Target, a cyclic nucleotide-binding domain-containing protein from Bacteroidota: MRNALSAIDRYYKLSNQSKNLIIDEMEAFRMKKGEVLIQEHSPSPYLFFIEKGAVKNHYIDEKGNKQVVWFGFEGDICFSLNSYINMSYMHETTELIEDSLFYRVKISHVKALYSDYCDWANWGRCFIENVFVKTVKELDEYKALSAKEKYLSLIGNNLNVKKRVPLKDIASYLGVSPVTISRLRKELENEEPISH

Starting binder, a 123-residue nanobody: EVQLLESGGGEVQPGGSLRLSCAASGFYFRFETMSWYRQAPGKQREWVSTILLFGITYYAESVKGRFTISRDNAKNTLYLQMSSLRAEDTAVYYCAKLLNEGVRATEEEDAYWGQGTLVTVKP

This is the structural model for those sequences.
């Protein structure tokens, strides 16, 4: 449970007693590479903490192409934003890119903690502020950066993407071809040993 | 490559003030989450403050009201304005570029770290 606890600790400092309020309601489970954690158009009333493994979020565009929008690794929280804000379904699918171990907790339980405990309310505020800022950063980068710059930002902020994510999924995320990503990797190797 | 260079440390009397700077290069500074950490002798490194995109700020309870984190995106520089300094603020202060989602790093590999600048508050 080390990575699930690390995920909790990233947003607001909680006492061990306060953390036990969520931990006592968590359920552990395993899934295999290629299985779907969160299915589009289905309710998903949980937060999922990644203890081990990796996932991707995607949607199917109007042309039938898979469009990757997010990658998650150990210490990340997967969830349906639509389910979190009391909508009836979501348009994205979360799929495993590795065999994985999760801890899940009902969103309703987490929201009850927000209502009952000030430190959990602060945790929830910090959590959603972070989701919002990440979303705006991605939009700004999409508008402001070249494919090369987006790739550098992506791998510079998460070493796991370069090491663990299939090239086709990186290409889908950046909106370019896999050949383009191969070329960018080769160019960066020749330029210098920078950004890890 | 990511480079973080802290400056502005020194000796100060109790109740005094210092301003720390961190010159950043090797990444798009304006898009990144930046933090200050500190490490007192014989203690573990502790989180001090974080600033996000749009200037959203977070502070450790021990420094709230006394320290102010800020950034200058035109100069690629992170700041920490410290006031009402106390003996327990004596530490090496580190600039950090966070790699993880969230407000603070929980592991060494979750951030790029500077070399640090020493702040000494005299007894």
């Amino acid at each position: 449970m080390r990575n699930a606890l690390s995920a909790i600790d990233r947003y607001y400092k909680l006492s061990n007693q306060s953390k036990n309020l969520i931990i006592d309601e968590m359920e552990a489970f395993r899934m295999k590479k290629g299985e779907v954690l969160i299915q589009e158009h289905s309710p998903s009333p949980y937060l999922f903490f990644i203890e081990k493994g990796a996932v991707k979020n995607h949607y199917i565009d109007e042309k039938g192409n898979k469009q990757v929008v997010w990658f998650g690794f150990e210490g990340d929280i997967c969830f349906s934003l639509n389910s979190y804000i009391n909508m009836s379904y979501m348009h994205e699918t979360t799929e495993l890119i590795e065999d994985s171990l999760f801890y899940r907790v009902k969103i309703s339980h987490v929201k009850a903690l927000y209502s009952d405990y000030c430190d959990w309310a602060n945790w929830g505020r910090c959590f959603i502020e972070n989701v919002f800022v990440k979303t705006v950063k991605e939009l700004d980068e999409y508008k402001a950066l070249s494919a090369k710059e987006k790739y550098l930002s992506l791998i510079g902020n998460n070493l796991n993407v370069k090491k663990r994510v299939p090239l086709k999924d990186i290409a889908s995320y950046l909106g370019v071809s896999p050949v383009t990503i191969s070329r960018l990797r080769k160019e960066l190797e020749n330029e210098e040993p920078i950004s890890h | 490559e990511v480079q973080l260079l802290e400056s502005g440390g020194g000796e100060v009397q109790p109740g005094g003030s210092l301003r720390l700077s961190c010159a950043a290069s090797g990444f798009y500074f304006r898009f990144e989450t930046m933090s200050w950490y500190r490490q007192a002798p014989g203690k573990q490194r502790e989180w001090v403050s974080t600033i996000l995109l749009f200037g959203i700020t977070y502070y450790a309870e021990s420094v709230k009201g006394r320290f102010t984190i800020s950034r200058d995106n035109a100069k690629n520089t992170l700041y920490l304005q410290m006031s009402s300094l106390r003996a327990e603020d004596t530490a090496v202060y580190y600039c950090a570029k966070l790699l993880n989602e969230g407000v603070r790093a929980t592991e060494e590999e979750d951030a790029y770290w500077g070399q640090g600048t020493l702040v000494t508050v005299k007894p």

The site is mostly helical. The binder's CDR3 lies against the target's N-terminal stretch around Arg10 and reaches Asn130 and Asn157. CDR2 follows the target from Cys126 to Lys137, and CDR1 continues from there to Glu149. Residues are numbered sequentially along each chain, without an antibody numbering scheme.

All structures and binding effects described here are predictions, and none has been measured. Each design makes one swap in the template, which is the best binder so far.

The first design swaps phenylalanine 54 to tyrosine in CDR2, where the original ring rests on the target's Val136. In this variant, the binder's predicted hold on the target is much stronger. Tyr54 keeps the Val136 contact and adds a hydrogen bond to the target's Asp140. The likely reason for the gain is that the hydroxyl reaches a carboxylate partner while the ring still covers a nonpolar surface. Tyr54 enters the template.

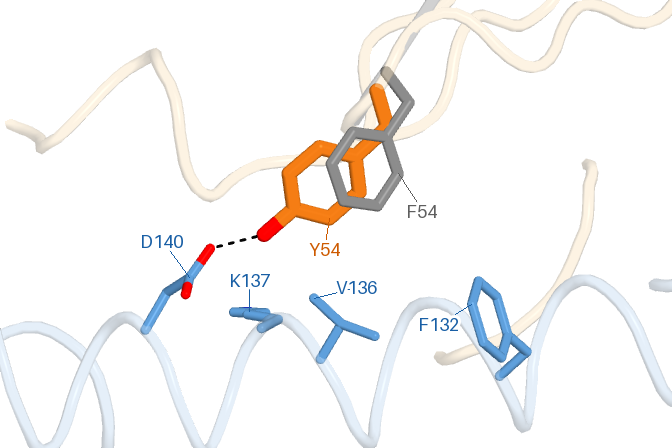
Phenylalanine 54 to tyrosine, with the old side chain in gray, the new one in orange, and target residues Phe132, Val136, Lys137 and Asp140 in blue. Throughout, dashed lines are the polar contacts of just the one model drawn; the text goes by what most predictions agree on, which may be fewer bonds.

In CDR3, the swap of asparagine 100 to glutamate changes a residue that lies against the target's Arg10. Against the template, this variant loses on predicted affinity. Glu100 keeps that contact and even forms a salt bridge with Arg10. The target's Glu74 and the binder's Glu101 are nearby, however, so repulsion and the cost of stripping water from another carboxylate may outweigh the new pairing. The template keeps Asn100.

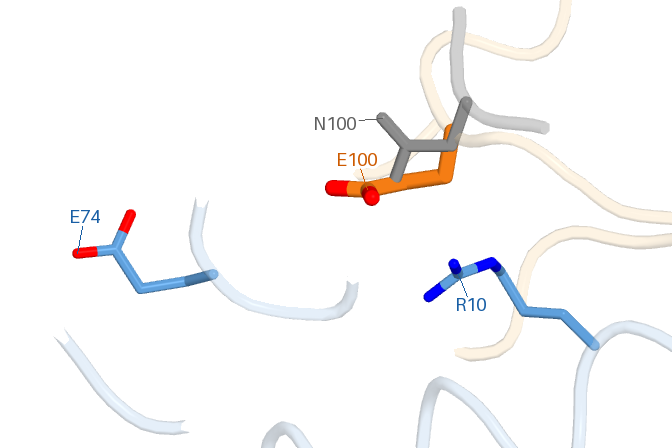
Asparagine 100 to glutamate, shown with the target's Arg10 and Glu74.

Leucine 98 to proline alters a CDR3 position that has no lasting contact with the target. In simulations of the complex, the variant is predicted to bind less favorably than the template. Pro98 makes no lasting contact either, and the neighboring binder residue Lys97 loses its hydrogen bond to the target's Asn157. Proline restricts the backbone and lacks an amide hydrogen, so it probably distorts the base of the loop. Leu98 stays.

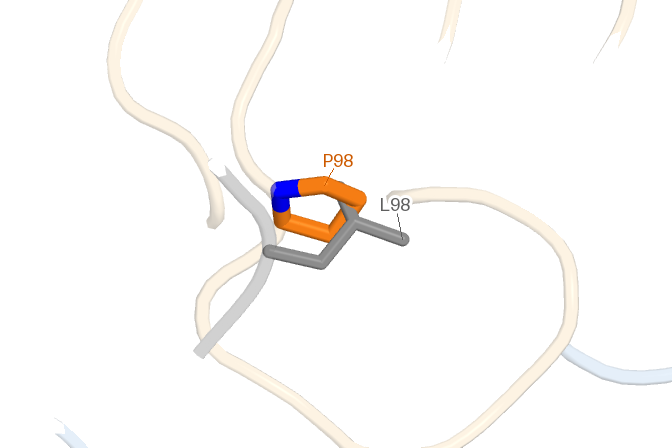
Leucine 98 to proline, with no target residue near enough to be drawn.

Arginine 104 to glutamine replaces a CDR3 side chain that leans on the target's Arg10 and Lys13, while its backbone hydrogen-bonds to that of Arg10. The modelled interaction keeps about the strength of the template's. Gln104 gives up the side-chain packing but retains the backbone bond, which suggests that the main chain does the useful work here. The swap is not carried forward.

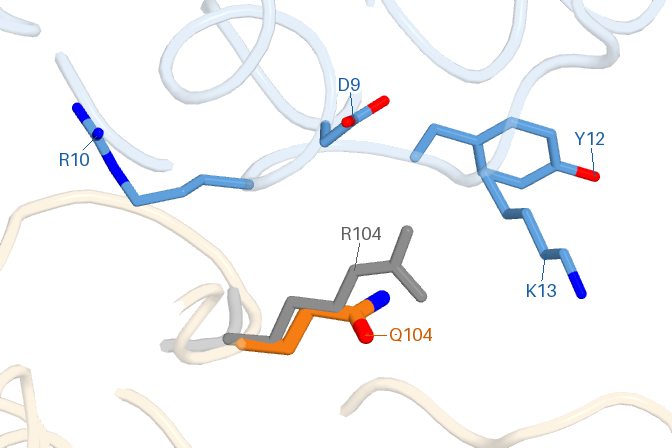
Arginine 104 to glutamine, beside target residues Asp9, Arg10, Tyr12 and Lys13.

Asparagine 100 to lysine returns to the CDR3 amide that sits against the target's Arg10. With this swap, the binder's computed hold on the target is stronger. Lys100 still lies along Arg10 and now donates a hydrogen bond to the backbone of the target's Glu74. Taken with the glutamate result, this suggests that the position responds more to the acidic surroundings of target residues Glu74 and Asp76 than to the arginine's charge. Lys100 joins Tyr54 in the template.

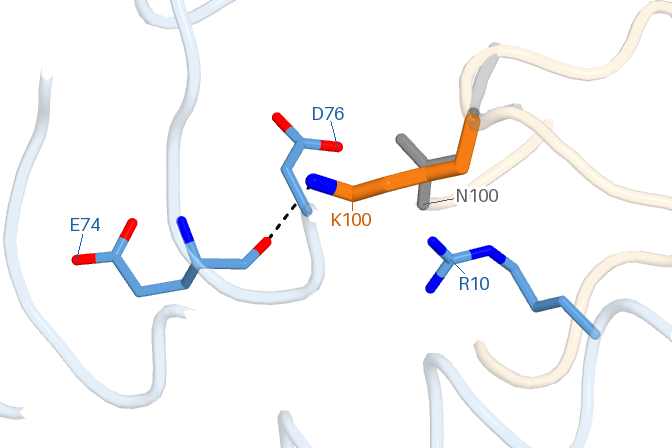
Asparagine 100 to lysine, with the target's Arg10, Glu74 and Asp76.

In CDR1, phenylalanine 31 to histidine changes a ring that contacts the target's Lys137, Asp140, Glu141 and Leu145, with a backbone hydrogen bond to Lys137. The variant roughly ties with the template on predicted affinity. His31 keeps the backbone bond and the packing against Lys137 and Glu141, and it gains a hydrogen bond to Glu141. Its other contacts go, as do the bond from binder Tyr28 to target Glu149 and the packing of binder Glu101 against target Lys134. The polar gain seems to offset the losses, and Phe31 stays.

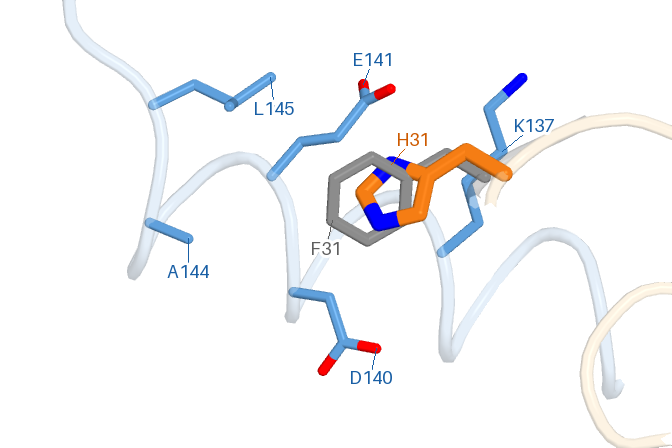
Phenylalanine 31 to histidine, among target residues Lys137, Asp140, Glu141, Ala144 and Leu145.

Tyrosine 58 to leucine acts on a CDR2 residue that covers the target's Cys126 and hydrogen-bonds to its Glu129. From the simulations, this variant is expected to bind far less favorably than the template. No reliable arrangement of the complex emerges, so its contacts cannot be described. Leucine has neither the flat ring nor the hydroxyl, and the loss of an anchor is a plausible explanation, though the swap cannot tell which feature matters more. The template keeps Tyr58.

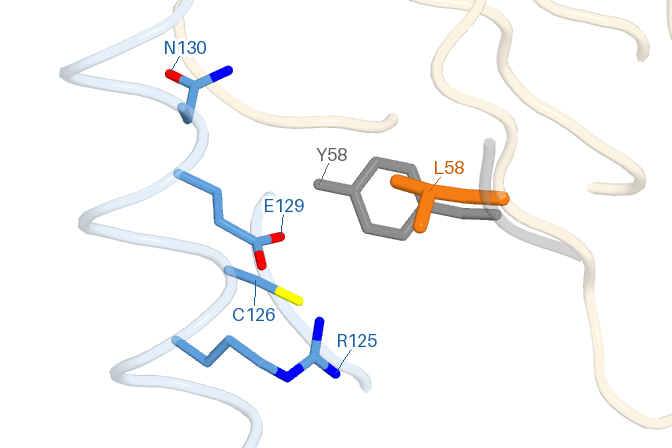
Tyrosine 58 to leucine, with the target's Arg125, Cys126, Glu129 and Asn130.

Leucine 52 to phenylalanine enlarges a CDR2 side chain that sits on the target's Asn130 and Val133. The predicted interaction loses strength against the template. Phe52 touches the same residues, but binder Phe31 loses its backbone hydrogen bond to target Lys137. The larger, stiffer ring may nudge the binder out of its fit along the helix without finding any new partner. Leu52 is retained.

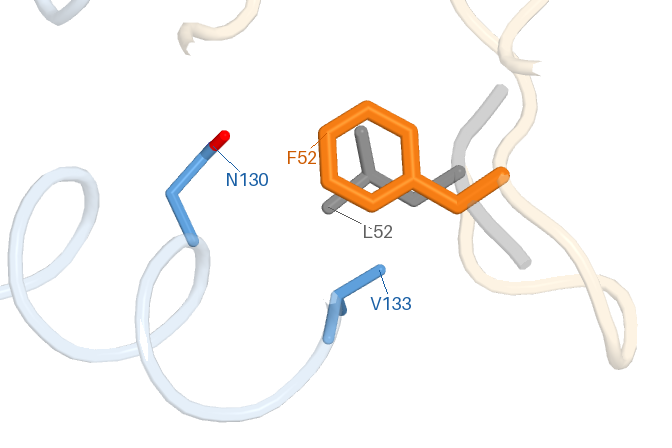
Leucine 52 to phenylalanine, next to target residues Asn130 and Val133.

The next design swaps valine 103 to aspartate in CDR3. The valine nestles against the target's Tyr11 and Cys126, and its backbone pairs with that of target Arg10. In this variant, the binder's expected hold on the target is much weaker. Asp103 keeps the backbone bond and the Tyr11 contact but leaves Cys126. Nearby, binder Arg104 shifts from target Lys13 to Tyr12, and binder Thr106 settles against target Ser6. The likely cost is placing a charge in a largely nonpolar spot with nothing to compensate it. Val103 stays.

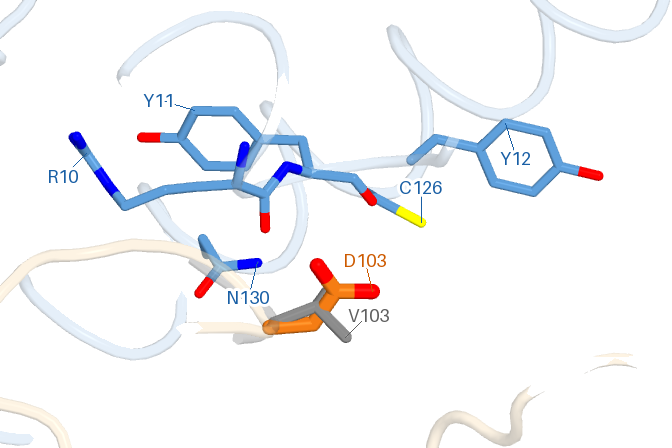
Valine 103 to aspartate, with the target's Arg10, Tyr11, Tyr12, Cys126 and Asn130.

Leucine 53 to proline changes a CDR2 residue in contact with the target's Val133 and Lys137. In the simulated complex, the variant is predicted to bind more favorably than the template. Pro53 touches only Val133, while binder Tyr54 takes up the contact with Lys137. Binder Glu101 also trades its packing against target Lys134 for Tyr11 and Asn130. Proline may hold this turn in a shape that suits the helix, whereas the same restriction seems to disturb CDR3 at position 98. The template now carries Pro53, Tyr54 and Lys100.

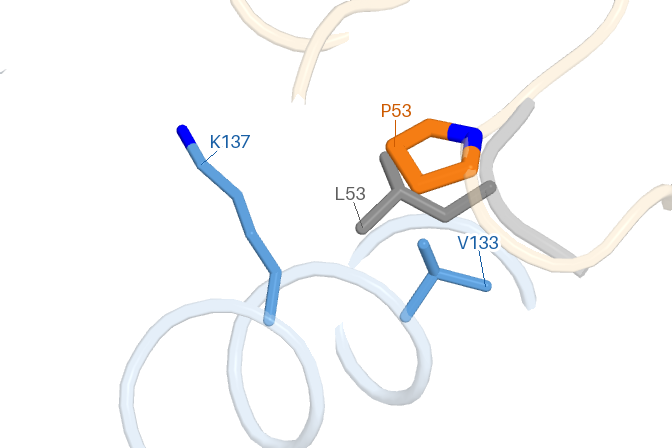
Leucine 53 to proline, beside target residues Val133 and Lys137.

Tyrosine 28 to asparagine shortens a CDR1 side chain that lies over the target's Leu145 and Glu149. The binder's predicted hold on the target is essentially unchanged. Asn28 only grazes Leu145, so the ring's packing at this end of the site appears to add little. The template keeps Tyr28.

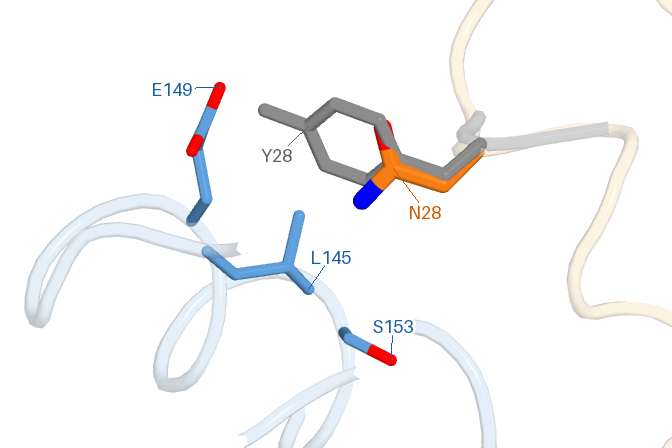
Tyrosine 28 to asparagine, with the target's Leu145, Glu149 and Ser153.

Arginine 104 to glutamine is now made in the current template, where the arginine rests against the target's Arg10 and shares a backbone hydrogen bond with it. On computed affinity, the variant is about level with the template. The backbone bond again survives the loss of packing, and binder Glu101 exchanges a hydrogen bond to the backbone of target Val131 for one to target Tyr11. The same result in both backgrounds supports a minor role for this side chain. Arg104 remains.

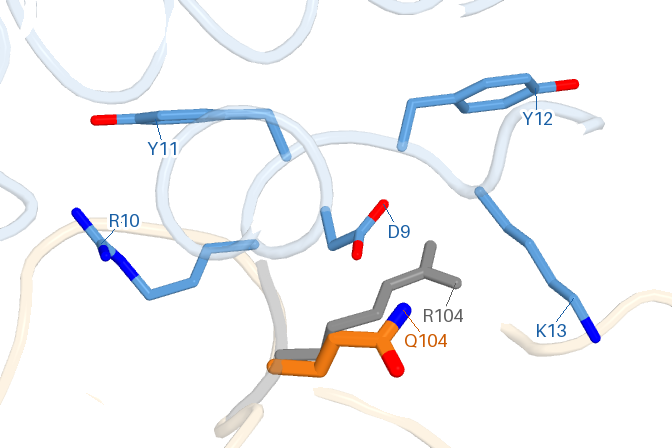
Arginine 104 to glutamine, alongside target residues Asp9 through Lys13.

Glutamate 109 to aspartate trims a CDR3 residue that has no persistent contact with the target. In the modelled complex, the variant binds about as favorably as the template. Asp109 finds no steady partner either. Keeping the charge while removing a methylene group probably changes little that the target can sense, and the swap is set aside.

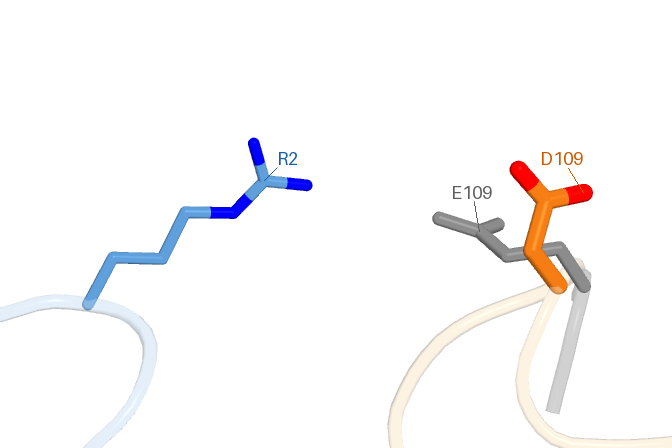
Glutamate 109 to aspartate, shown with the target's Arg2.

Leucine 99 to valine alters a CDR3 residue that just brushes the target's Gly156 and Asn157. The modelled interaction keeps roughly the template's strength. Val99 sits more definitely against Asn157, but a small nonpolar contact with a polar amide is probably worth little. Leu99 stays.

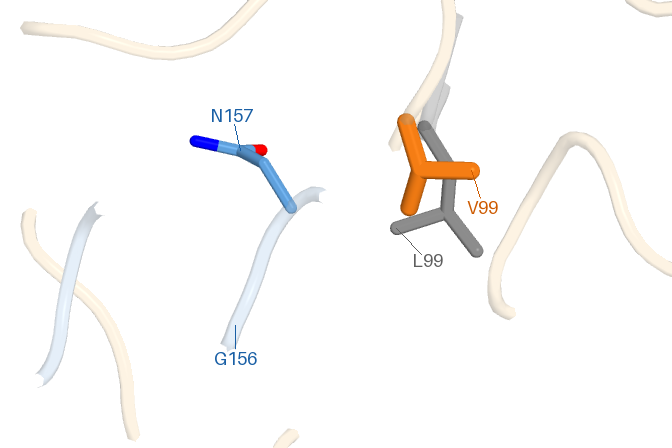
Leucine 99 to valine, near target residues Gly156 and Asn157.

Leucine 52 to asparagine puts a polar group of similar size where the CDR2 leucine meets the target's Asn130 and Val133. In this variant, the binder's predicted hold is weaker. Asn52 retains only Val133, and binder residues Tyr28, Pro53 and Ile56 lose their packing against target Leu145, Val133 and Glu129, respectively. Binder Tyr54 gains contacts with target Lys137 and Asp140, and binder Lys100 forms a salt bridge with target Asp76, but these do not make up the difference. Since phenylalanine also loses, the position seems to need both leucine's shape and its nonpolar surface. Leu52 is kept.

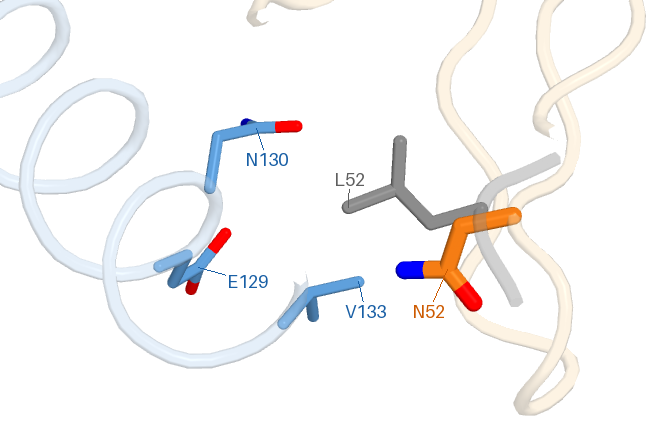
Leucine 52 to asparagine, with the target's Glu129, Asn130 and Val133.

Glutamate 32 to serine replaces a CDR1 acid that hydrogen-bonds to the target's Asn157 and lies close to the like charge of its Glu141. Against the template, the variant roughly ties on expected affinity. Ser32 has no stable target contact, and binder Tyr28 comes away from target Leu145. Relief from repulsion may balance the lost contacts. The template keeps Glu32.

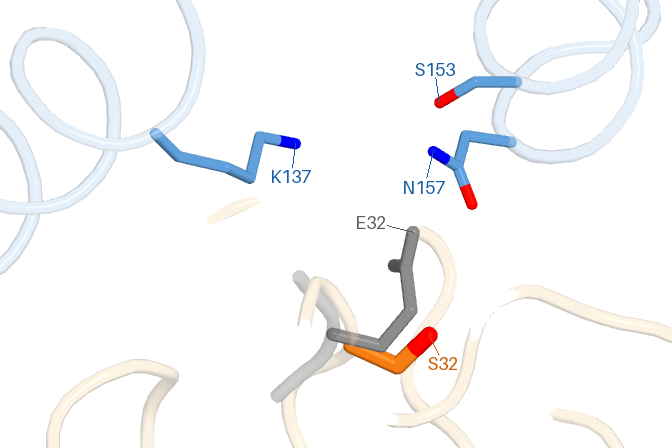
Glutamate 32 to serine, with target residues Lys137, Ser153 and Asn157.

The best design overall combines leucine 53 to proline, phenylalanine 54 to tyrosine and asparagine 100 to lysine. It is predicted to bind far better than the starting binder, and its interface is modelled with confidence.

Its sequence: EVQLLESGGGEVQPGGSLRLSCAASGFYFRFETMSWYRQAPGKQREWVSTILPYGITYYAESVKGRFTISRDNAKNTLYLQMSSLRAEDTAVYYCAKLLKEGVRATEEEDAYWGQGTLVTVKP

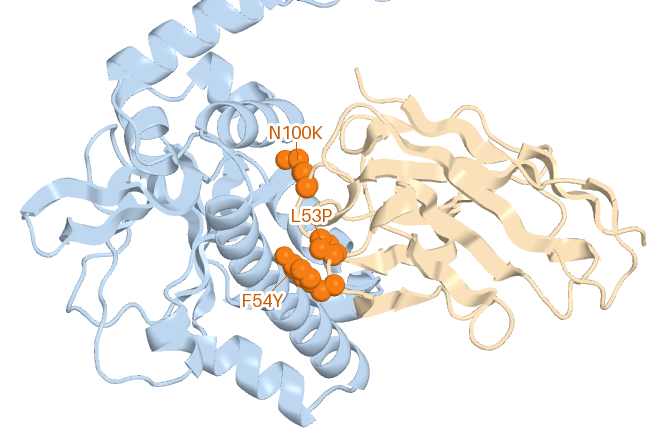
The whole final complex, with the target in pale blue, the binder in pale orange, and the side chains that differ from the start as orange spheres.

For this target, the predictions favor a CDR2 that fits closely along the helix from Cys126 to Asp140. Tyrosines at binder positions 54 and 58 each combine ring packing with a hydrogen bond to a target carboxylate, Asp140 and Glu129 respectively. Position 52 does best with a medium-sized nonpolar side chain, and position 53 with proline, probably for the shape it gives the loop.

In CDR3, the predictions favor backbone pairing with the target's Arg10, a small nonpolar residue at 103 facing the target's Tyr11 and Cys126, and a lysine at 100 that reaches the backbone of the target's Glu74. Binder positions 28, 31, 32, 99, 104 and 109 accept the swaps tried with little predicted change.

The changes to avoid are a negative charge at 100 or 103, a bulky aromatic or polar residue at 52, proline at 98, and replacing the tyrosine at 58 with leucine. A new salt bridge or hydrogen bond does not by itself improve predicted binding, and it appears to help most when the existing packing survives and the surrounding charges suit it.